# Reading a nanobody interface, edit by edit

A tryptophan, with its broad double ring, is the most distinctive residue of this largely helical site. It belongs to our target, a bacterial Gfo/Idh/MocA-like oxidoreductase N-terminal domain-containing protein, and our binder is a nanobody. Every structure and binding change here is a computed prediction rather than an observation.

Target sequence: MKVGLIGAGLQARRRARTLNGAELAMIAAANWDEAKLLADEVGCEATANWEEVVERADVEVVIVCTPPHLHAPISIAAMRAGKHVLCEKPLARVPEEAEEIVDVARETKMKLKCGFNLRHHRAIRQAREWLEQGAIGDLGFIR

Starting nanobody: DVQLQASGGGSVQAGGSLRLSCVASQNILNFISNGWYRQVPGSQRERVALIVGNFPLYAGSVEGRFTISRDNAKNSIYLQMNNLKPEDSAVYYCRAFRKNIYWGQGTQVTVSS

Predicted complex (target, then binder):
């Protein structure tokens, strides 16, 4: 099971450090230097282009830690590419975008979780549980 | 398979406009993303504009000047490029993604000072 991380801000750095590089396949951030530094710290690949994370066949779960205006396009692309999504809160910047994200989760049957406080190991535990269930996705929000 | 045919490149003076077109051989609504990339010699292709569902995204260097759009009836993706600058000179490629990545042929854009 491989995880992609999109974003390199404070929350992304916290997630990456708790994931252990063995399960993290790629880190994307618009700032290449930030992506590279974090990826080197955890022992995975880096990219400036979040699409590369979504396009990888071996990535099964995507963690979205970008500014909110990117949550909808990235989450929608990931779910349509067959990925489960863990998205930092807020799910979207406006309700209409959030509704579209939720509709795509239903359409694709991919799992979608939104959280404002993802604790250590939470992303990996959630992803492992989803894969062990092998189930049609459930829509969920954390808080 | 999927074929993408790009057109609309050319030469223009700085401040001018061009409109790139990309016609797909299949329904463009079947793709996860459609976009435009550009490449200058010696560099990797860089994303210029992308559309995912109803969400257009732009590189910071072109935001406010370029507009990506689509015409579903014509299976076409467009890039309207306004207020062109010499640093916009590149070969422009259209790209579609579903399970595989599909590239169109390049179309040269040259912006003179």
């Amino acid at each position: 099971m491989k995880v992609g991380l999109i974003g390199a801000g404070l929350q992304a750095r916290r997630r990456a450090r708790t994931l252990n590089g063995a399960e993290l396949a790629m880190i994307a951030a618009a700032n290449w230097d930030e992506a590279k530094l974090l990826a080197d710290e955890v022992g995975c690949e880096a990219t400036a282009n979040w699409e590369e994370v979504v396009e990888r066949a071996d990535v099964e779960v995507v963690i979205v830690c970008t500014p909110p205006h990117l949550h909808a396009p990235i989450s929608i692309a990931a779910m349509r590419a067959g990925k489960h999504v863990l998205c930092e809160k807020p799910l979207a910047r406006v309700p209409e975008e959030a509704e579209e994200i939720v509709d795509v989760a239903r359409e694709t049957k991919m799992k979608l979780k939104c959280g404002f406080n993802l604790r250590h190991h939470r992303a990996i535990r959630q992803a492992r549980e989803w894969l062990e269930q092998g189930a049609i996705g459930d829509l969920g929000f954390i808080r | 398979d999927v074929q993408l045919q790009a057109s609309g490149g050319g030469s223009v003076q700085a401040g001018g406009s061009l409109r790139l077109s990309c016609v797909a051989s299949q329904n463009i609504l079947n793709f996860i993303s459609n976009g435009w990339y550009r490449q200058v010699p010696g560099s990797q292709r860089e994303r210029v504009a992308l559309i995912v569902g109803n969400f257009p995204l732009y590189a910071g260097s072109v935001e406010g000047r370029f507009t990506i759009s689509r015409d579903n009836a014509k299976n076409s993706i467009y890039l309207q490029m306004n207020n062109l600058k010499p640093e916009d000179s590149a070969v422009y490629y259209c790209r579609a993604f579903r399970k595989n990545i599909y590239w169109g042929q390049g179309t040269q854009v040259t912006v003179s000072s």

Numbering runs sequentially along each chain, without an antibody scheme. Edits are always in the binder, and each variant is built on and compared with the baseline, the best design so far.

## p.Leu50Lys

Q: Binder Leu50, in CDR2, rests against target Trp50 and Glu51. Does the p.Leu50Lys variant hold on more tightly?

A: Seemingly not; its predicted grip loosens sharply, and no reliable pose emerges. Despite the nearby glutamate, a charged lysine probably replaces leucine poorly against the tryptophan ring.

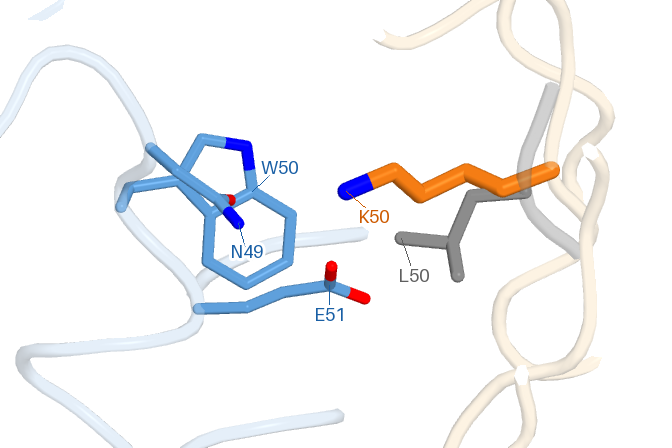
The p.Leu50Lys edit near target Asn49, Trp50 and Glu51, with the old side chain gray, the new one orange and target residues blue. Each close-up shows one of several predicted models, with close polar atoms joined by dashes; only those that persist from model to model count as bonds in the text.

## p.Val52Met

Q: Binder Val52, in CDR2, nestles against target Pro73, Ile76 and Ala77. Does the p.Val52Met variant still hold on as well?

A: No, it is predicted to hold far less well, and its placement is uncertain. This nonpolar patch may suit a short, branched side chain better than a long, flexible one.

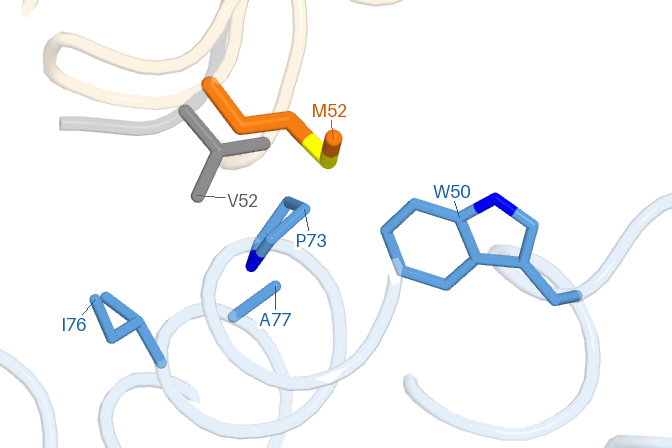
The p.Val52Met edit near target Trp50, Pro73, Ile76 and Ala77.

## p.Asn54Arg

Q: Binder Asn54, in CDR2, only grazes target Glu100. How does binding shift, if at all, with p.Asn54Arg?

A: It shifts upward in the prediction. Arginine lies against target Glu100 and forms a salt bridge, so reach and positive charge likely explain the gain. This variant becomes the baseline.

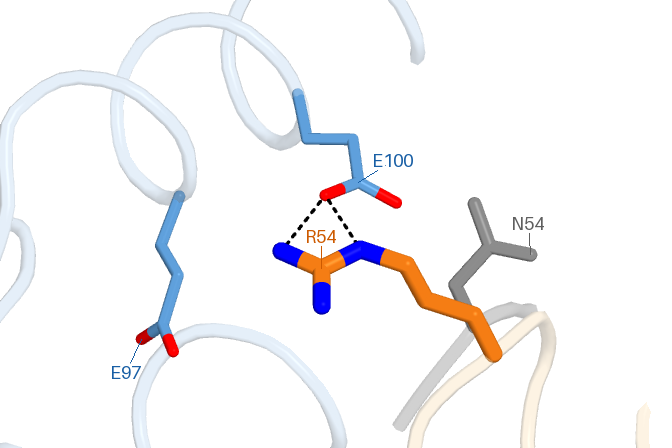
The p.Asn54Arg edit near target Glu97 and Glu100.

## p.Gly53Asp/p.Ile101Gln

Q: Binder Gly53, in CDR2, brushes target Arg80, while binder Ile101, in CDR3, leans on target Glu55. How does p.Gly53Asp/p.Ile101Gln change affinity?

A: The prediction lowers it. Aspartate meets target Ile76 and pairs with Arg80, while glutamine merely skims target Asn49. The pose moves: binder Ile32 leaves target Ala77, Arg80 and Ala81 for Trp50 and Glu55, and binder Ser33 hydrogen-bonds to target Glu51. That rearrangement may outweigh the new salt bridge, and either edit could cause it.

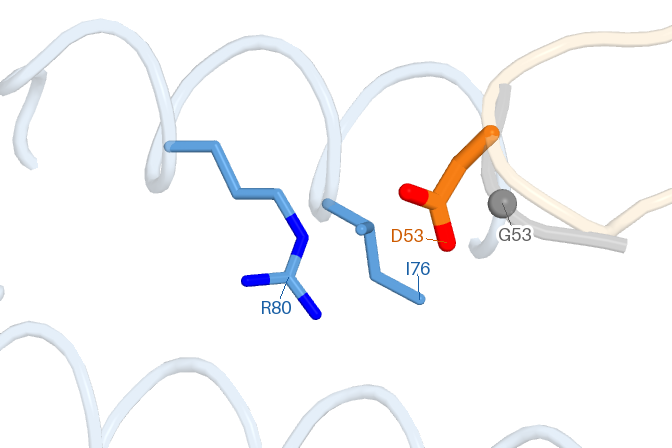
The p.Gly53Asp edit near target Ile76 and Arg80.

## p.Arg54Tyr/p.Arg95Phe

Q: Binder Arg54 forms a salt bridge with target Glu100, as binder Arg95, in CDR3, does with target Glu55. Does p.Arg54Tyr/p.Arg95Phe tighten the hold?

A: Seemingly not; the modelled grip loosens greatly, leaving no dependable pose. Neutral rings cannot keep those charge pairs, a plausible cause, though we cannot apportion the loss between the edits.

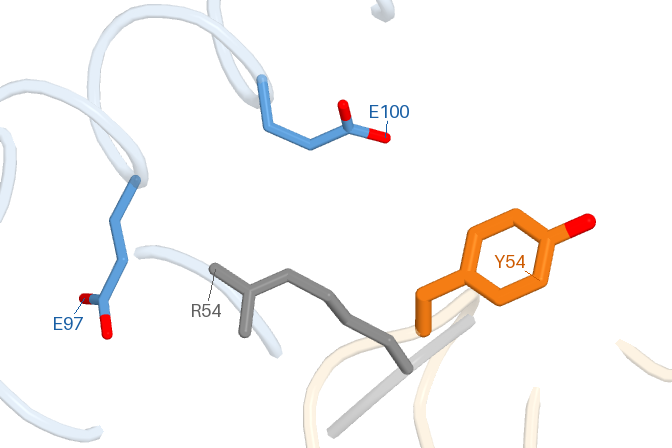
The p.Arg54Tyr edit near target Glu97 and Glu100.

## p.Arg95Leu

Q: Binder Arg95 pairs with target Glu55. Does the p.Arg95Leu variant hold on as well as before?

A: Yes, about as well, by prediction. Leucine gives up the salt bridge and only brushes target Asn49 and Glu51. Binder Arg47 loses target Glu51 and binder Val52 loses target Ala77, but binder Ser33 and Tyr37 gain hydrogen bonds to target Glu51 and Asn49, respectively, perhaps compensating. The baseline keeps arginine.

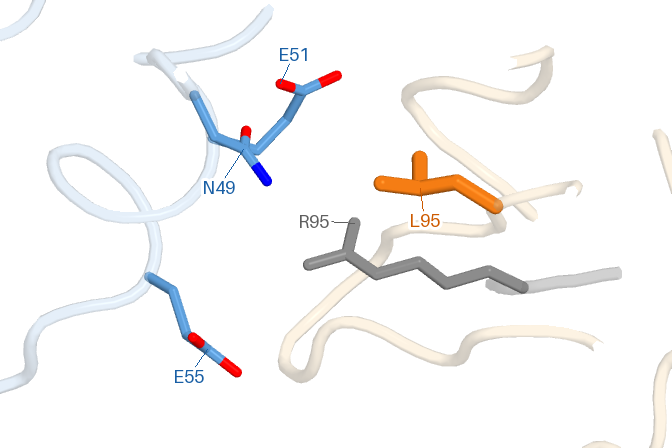
The p.Arg95Leu edit near target Asn49, Glu51 and Glu55.

## p.Phe55Tyr/p.Ile101Val

Q: Binder Phe55, in CDR2, spreads over target Ala72, Pro73, Ile76, Glu97 and Glu100, and binder Ile101 touches target Glu55. Which way, if any, does p.Phe55Tyr/p.Ile101Val shift binding?

A: Predicted binding shifts upward. Tyrosine keeps the ring's contacts and adds a hydrogen bond to target Glu100, against which binder Arg54 no longer packs. Valine still touches target Glu55. The hydroxyl is a tempting explanation, but neither edit is tested alone. Both enter the baseline.

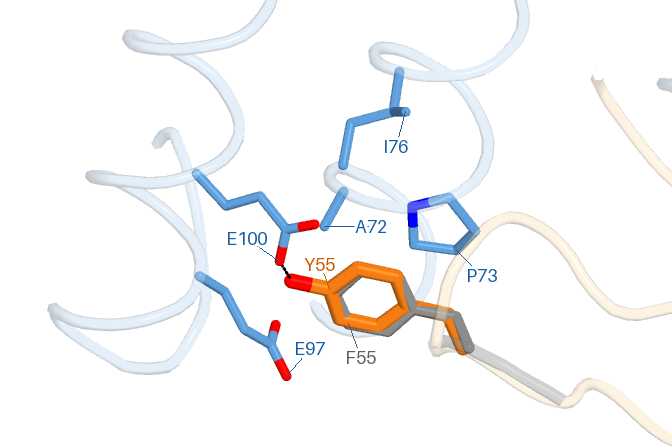
The p.Phe55Tyr edit near target Ala72, Pro73, Ile76, Glu97 and Glu100.

## p.Gly53Ile

Q: Binder Gly53 makes only glancing contact with target Arg80. What does p.Gly53Ile do to affinity?

A: It lowers the computed affinity, even though isoleucine packs against target Arg80. Since the aspartate-bearing variant also falls behind, the loop may need glycine's small size or backbone freedom.

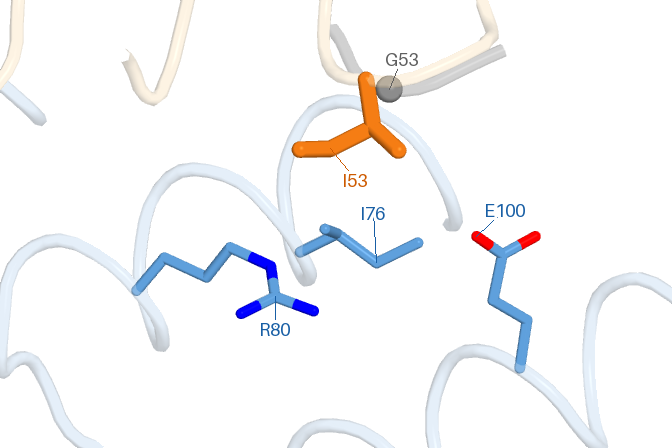
The p.Gly53Ile edit near target Ile76, Arg80 and Glu100.

## p.Ser33Asp

Q: Binder Ser33, in CDR1, just skims target Glu55. Does the p.Ser33Asp variant grip more tightly?

A: Seemingly not; its predicted grip stays similar. Aspartate only grazes target Glu51, perhaps too lightly for the like charges to matter much. The baseline stands.

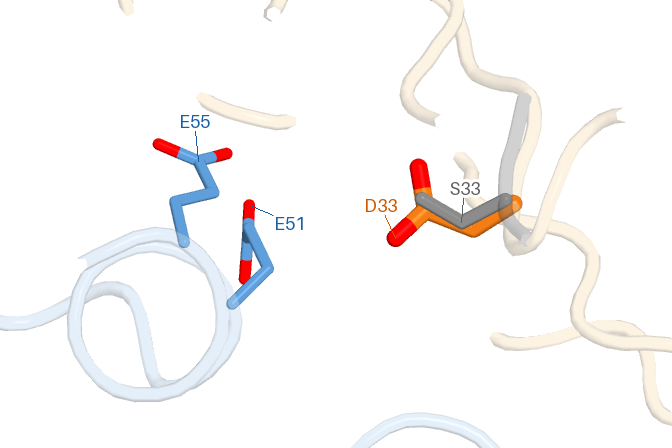
The p.Ser33Asp edit near target Glu51 and Glu55.

## p.Ser33Ile

Q: Starting again from binder Ser33 and its faint touch on target Glu55, does p.Ser33Ile preserve the hold?

A: Yes, and the predicted hold is even better. Isoleucine settles against target Trp50, Glu51 and Ala77, apparently filling space that serine and aspartate leave open with nonpolar bulk. It joins the baseline.

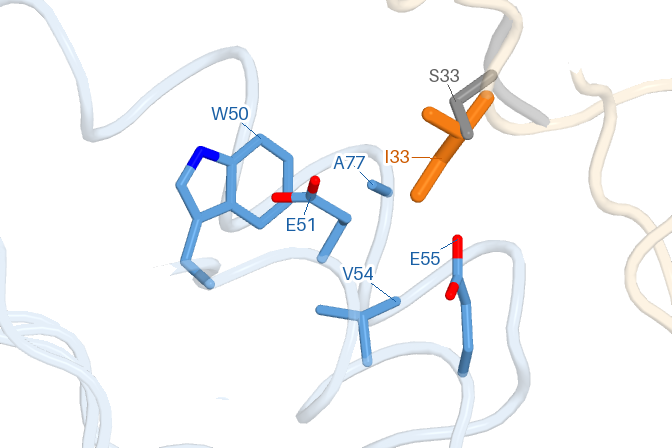
The p.Ser33Ile edit near target Trp50, Glu51, Val54, Glu55 and Ala77.

## p.Ile28Val

Q: Binder Ile28, in CDR1, has no lasting contact with the target. Does binding shift with p.Ile28Val?

A: It doesn't shift appreciably in the model. Valine makes no lasting contact either, so trimming a carbon here probably leaves the interface alone. Isoleucine stays.

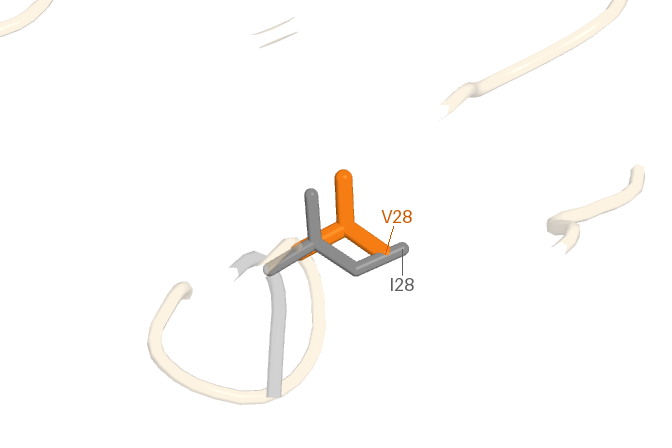
The p.Ile28Val edit, with no target residue close enough to draw.

## p.Arg95Lys

Q: Binder Arg95 still has its salt bridge to target Glu55. How does p.Arg95Lys affect affinity?

A: It leaves predicted affinity about unchanged. Lysine keeps the bridge, and binder Ile33 picks up target Val54. With leucine also tolerated, this position appears permissive. The baseline retains arginine.

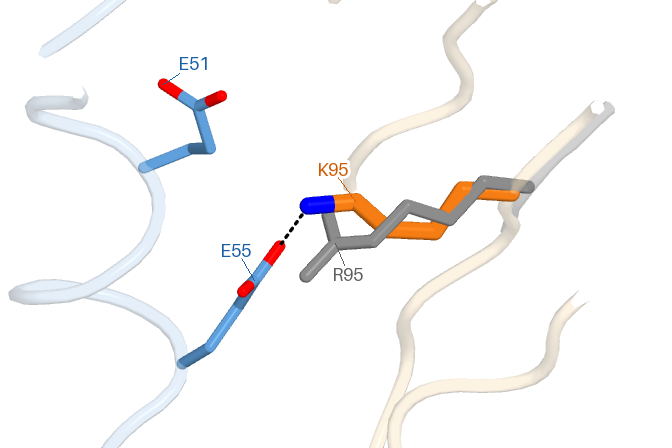
The p.Arg95Lys edit near target Glu51 and Glu55.

## p.Tyr55Thr

Q: Binder Tyr55 covers target Ala72, Pro73, Ile76, Glu97 and Glu100, hydrogen-bonding to the last. Does p.Tyr55Thr hold on more firmly?

A: Seemingly not; its computed grip loosens. Threonine reaches only target Pro73, although binder Val52 gains target Trp50. A hydroxyl on so short a side chain evidently cannot stand in for the ring and its reach.

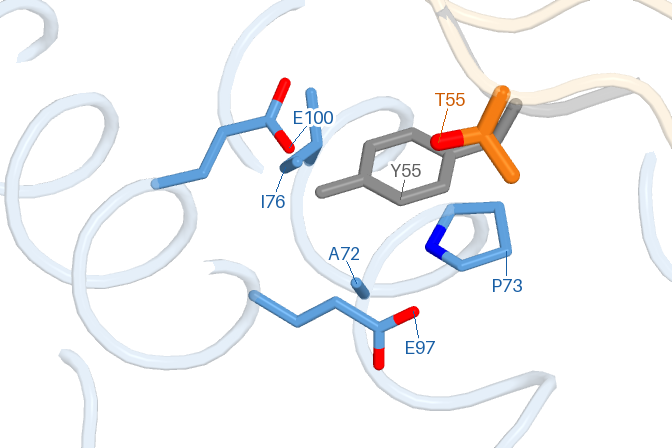
The p.Tyr55Thr edit near target Ala72, Pro73, Ile76, Glu97 and Glu100.

## p.Val52Phe

Q: Binder Val52 sits against target Pro73, Ile76 and Ala77. Does the p.Val52Phe variant hold on as well as the baseline?

A: No, it is expected to hold much less well. Phenylalanine touches target Trp50 and Pro73 but loses Ile76 and Ala77, and binder Leu57 comes off target Pro73. As with methionine, the side chain is probably too large.

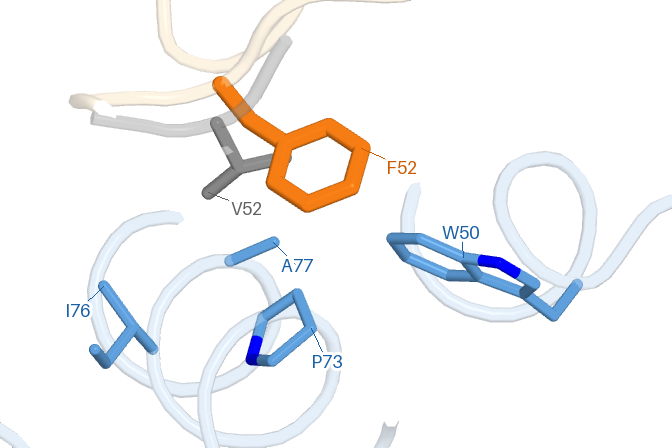
The p.Val52Phe edit near target Trp50, Pro73, Ile76 and Ala77.

## p.Leu50Tyr/p.Val101Met

Q: Binder Leu50 lies against target Trp50 and Glu51, and binder Val101 against target Glu55. How does binding respond to p.Leu50Tyr/p.Val101Met?

A: It shifts downward in the prediction. Tyrosine packs against and hydrogen-bonds to target Trp50 but loses Glu51. Methionine keeps target Glu55, while binder Phe97 slips off target Ala81. Extra bulk at either position may disturb the fit.

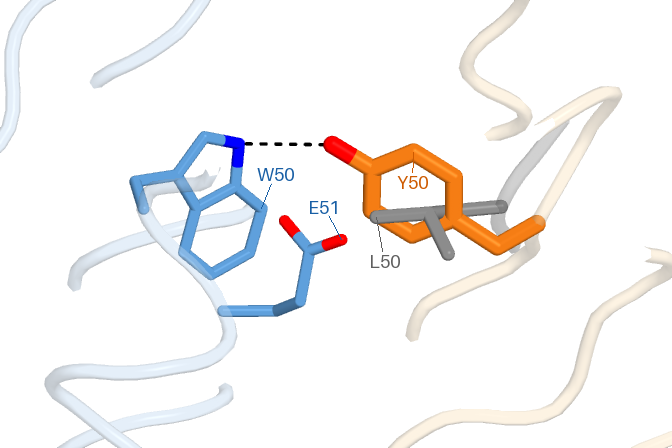
The p.Leu50Tyr edit near target Trp50 and Glu51.

## p.Tyr55Val/p.Phe97Lys

Q: Binder Tyr55 spans the patch from target Ala72 to Glu100, and binder Phe97, in CDR3, rests on target Glu55 and Ala81. How does p.Tyr55Val/p.Phe97Lys alter affinity?

A: It lowers predicted affinity steeply. Valine retains target Ala72, Pro73 and Glu97 but loses Ile76 and Glu100. Lysine touches target Glu55 without a salt bridge and loses Ala81. Binder Val101 leaves target Glu55, though binder Arg54 gains a backbone hydrogen bond to target Glu100. Lost aromatic packing is the likely cost, with each edit's share unknown.

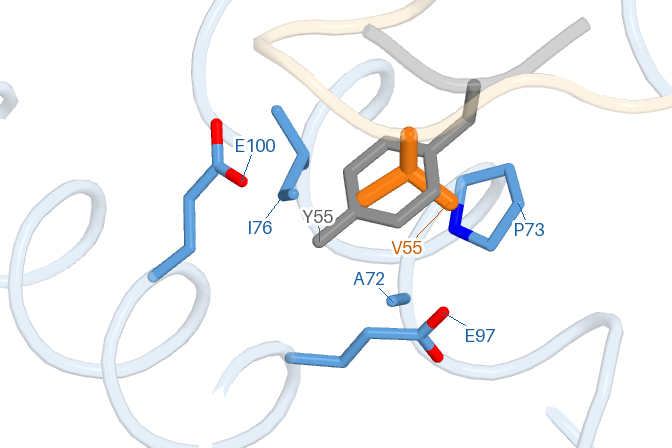
The p.Tyr55Val edit near target Ala72, Pro73, Ile76, Glu97 and Glu100.

## p.Tyr55His

Q: Binder Tyr55 combines broad ring packing with a hydrogen bond to target Glu100. Does p.Tyr55His give a tighter hold?

A: Seemingly not; the modelled grip stays similar. Histidine loses target Ala72 and Ile76 but keeps Pro73, Glu97 and Glu100, including the hydrogen bond. A smaller ring with a polar group seems sufficient. Tyrosine remains in the baseline.

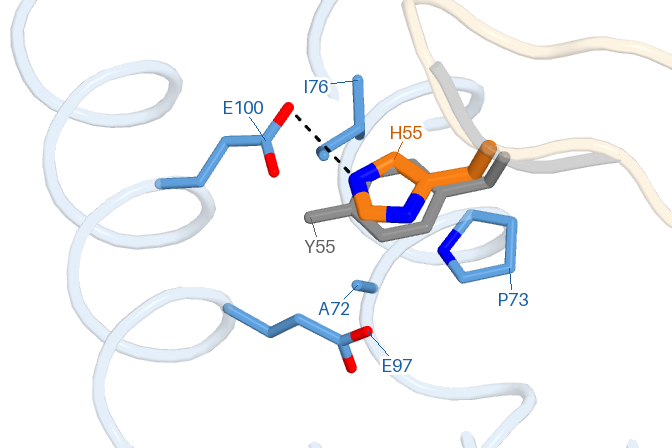
The p.Tyr55His edit near target Ala72, Pro73, Ile76, Glu97 and Glu100.

## p.Val52Glu

Q: Binder Val52 contacts target Pro73, Ile76 and Ala77. Does the p.Val52Glu variant keep its hold?

A: No, it holds on less well in the model. Glutamate keeps target Ile76 and Ala77 and forms a salt bridge with Arg80, but loses Pro73. The bridge probably cannot repay placing a longer, charged side chain on a nonpolar patch. Valine stays.

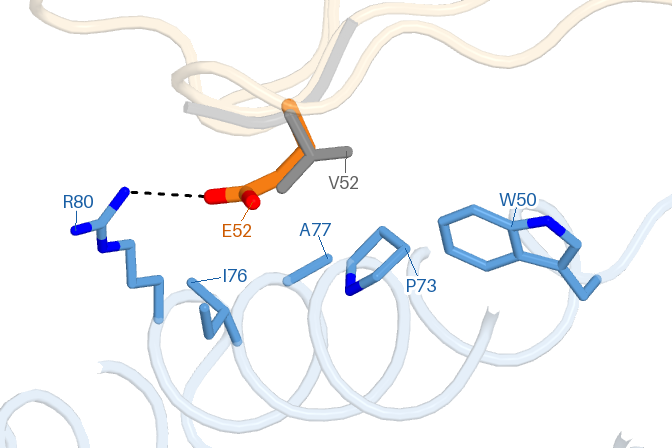
The p.Val52Glu edit near target Trp50, Pro73, Ile76, Ala77 and Arg80.

## What this target wants

The best design carries p.Ser33Ile/p.Asn54Arg/p.Phe55Tyr/p.Ile101Val. It is predicted to bind far better than the starting nanobody, with a confidently modelled interface.

Final nanobody: DVQLQASGGGSVQAGGSLRLSCVASQNILNFIINGWYRQVPGSQRERVALIVGRYPLYAGSVEGRFTISRDNAKNSIYLQMNNLKPEDSAVYYCRAFRKNVYWGQGTQVTVSS

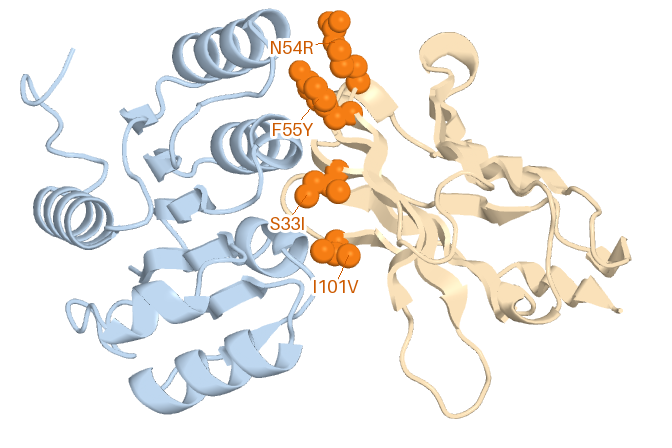
The whole final complex, with the target pale blue, the binder pale orange and side chains that differ from the start as orange spheres.

The predictions favor a closely fitted nonpolar center. Binder Ile33 and Leu50 cover target Trp50, and compact binder Val52 fits target Pro73, Ile76 and Ala77. Binder Ile32 and Leu57, never varied, extend this packing, while binder Phe97 and Val101 rest on target Glu55.

Around that center, they favor partners for the target's glutamates. Target Glu100 suits a long, positive side chain at binder position 54 and a hydrogen-bonding ring, tyrosine or histidine, at binder position 55. Framework Tyr37 and Arg47 of the binder engage target Glu51. Binder Arg95 pairs with target Glu55, though lysine or leucine does about as well.

They disfavor lysine at binder position 50, larger or charged side chains at 52, replacing glycine at 53, and small side chains at 55. Here, a new salt bridge or hydrogen bond is not expected to help if it comes at the expense of the central packing.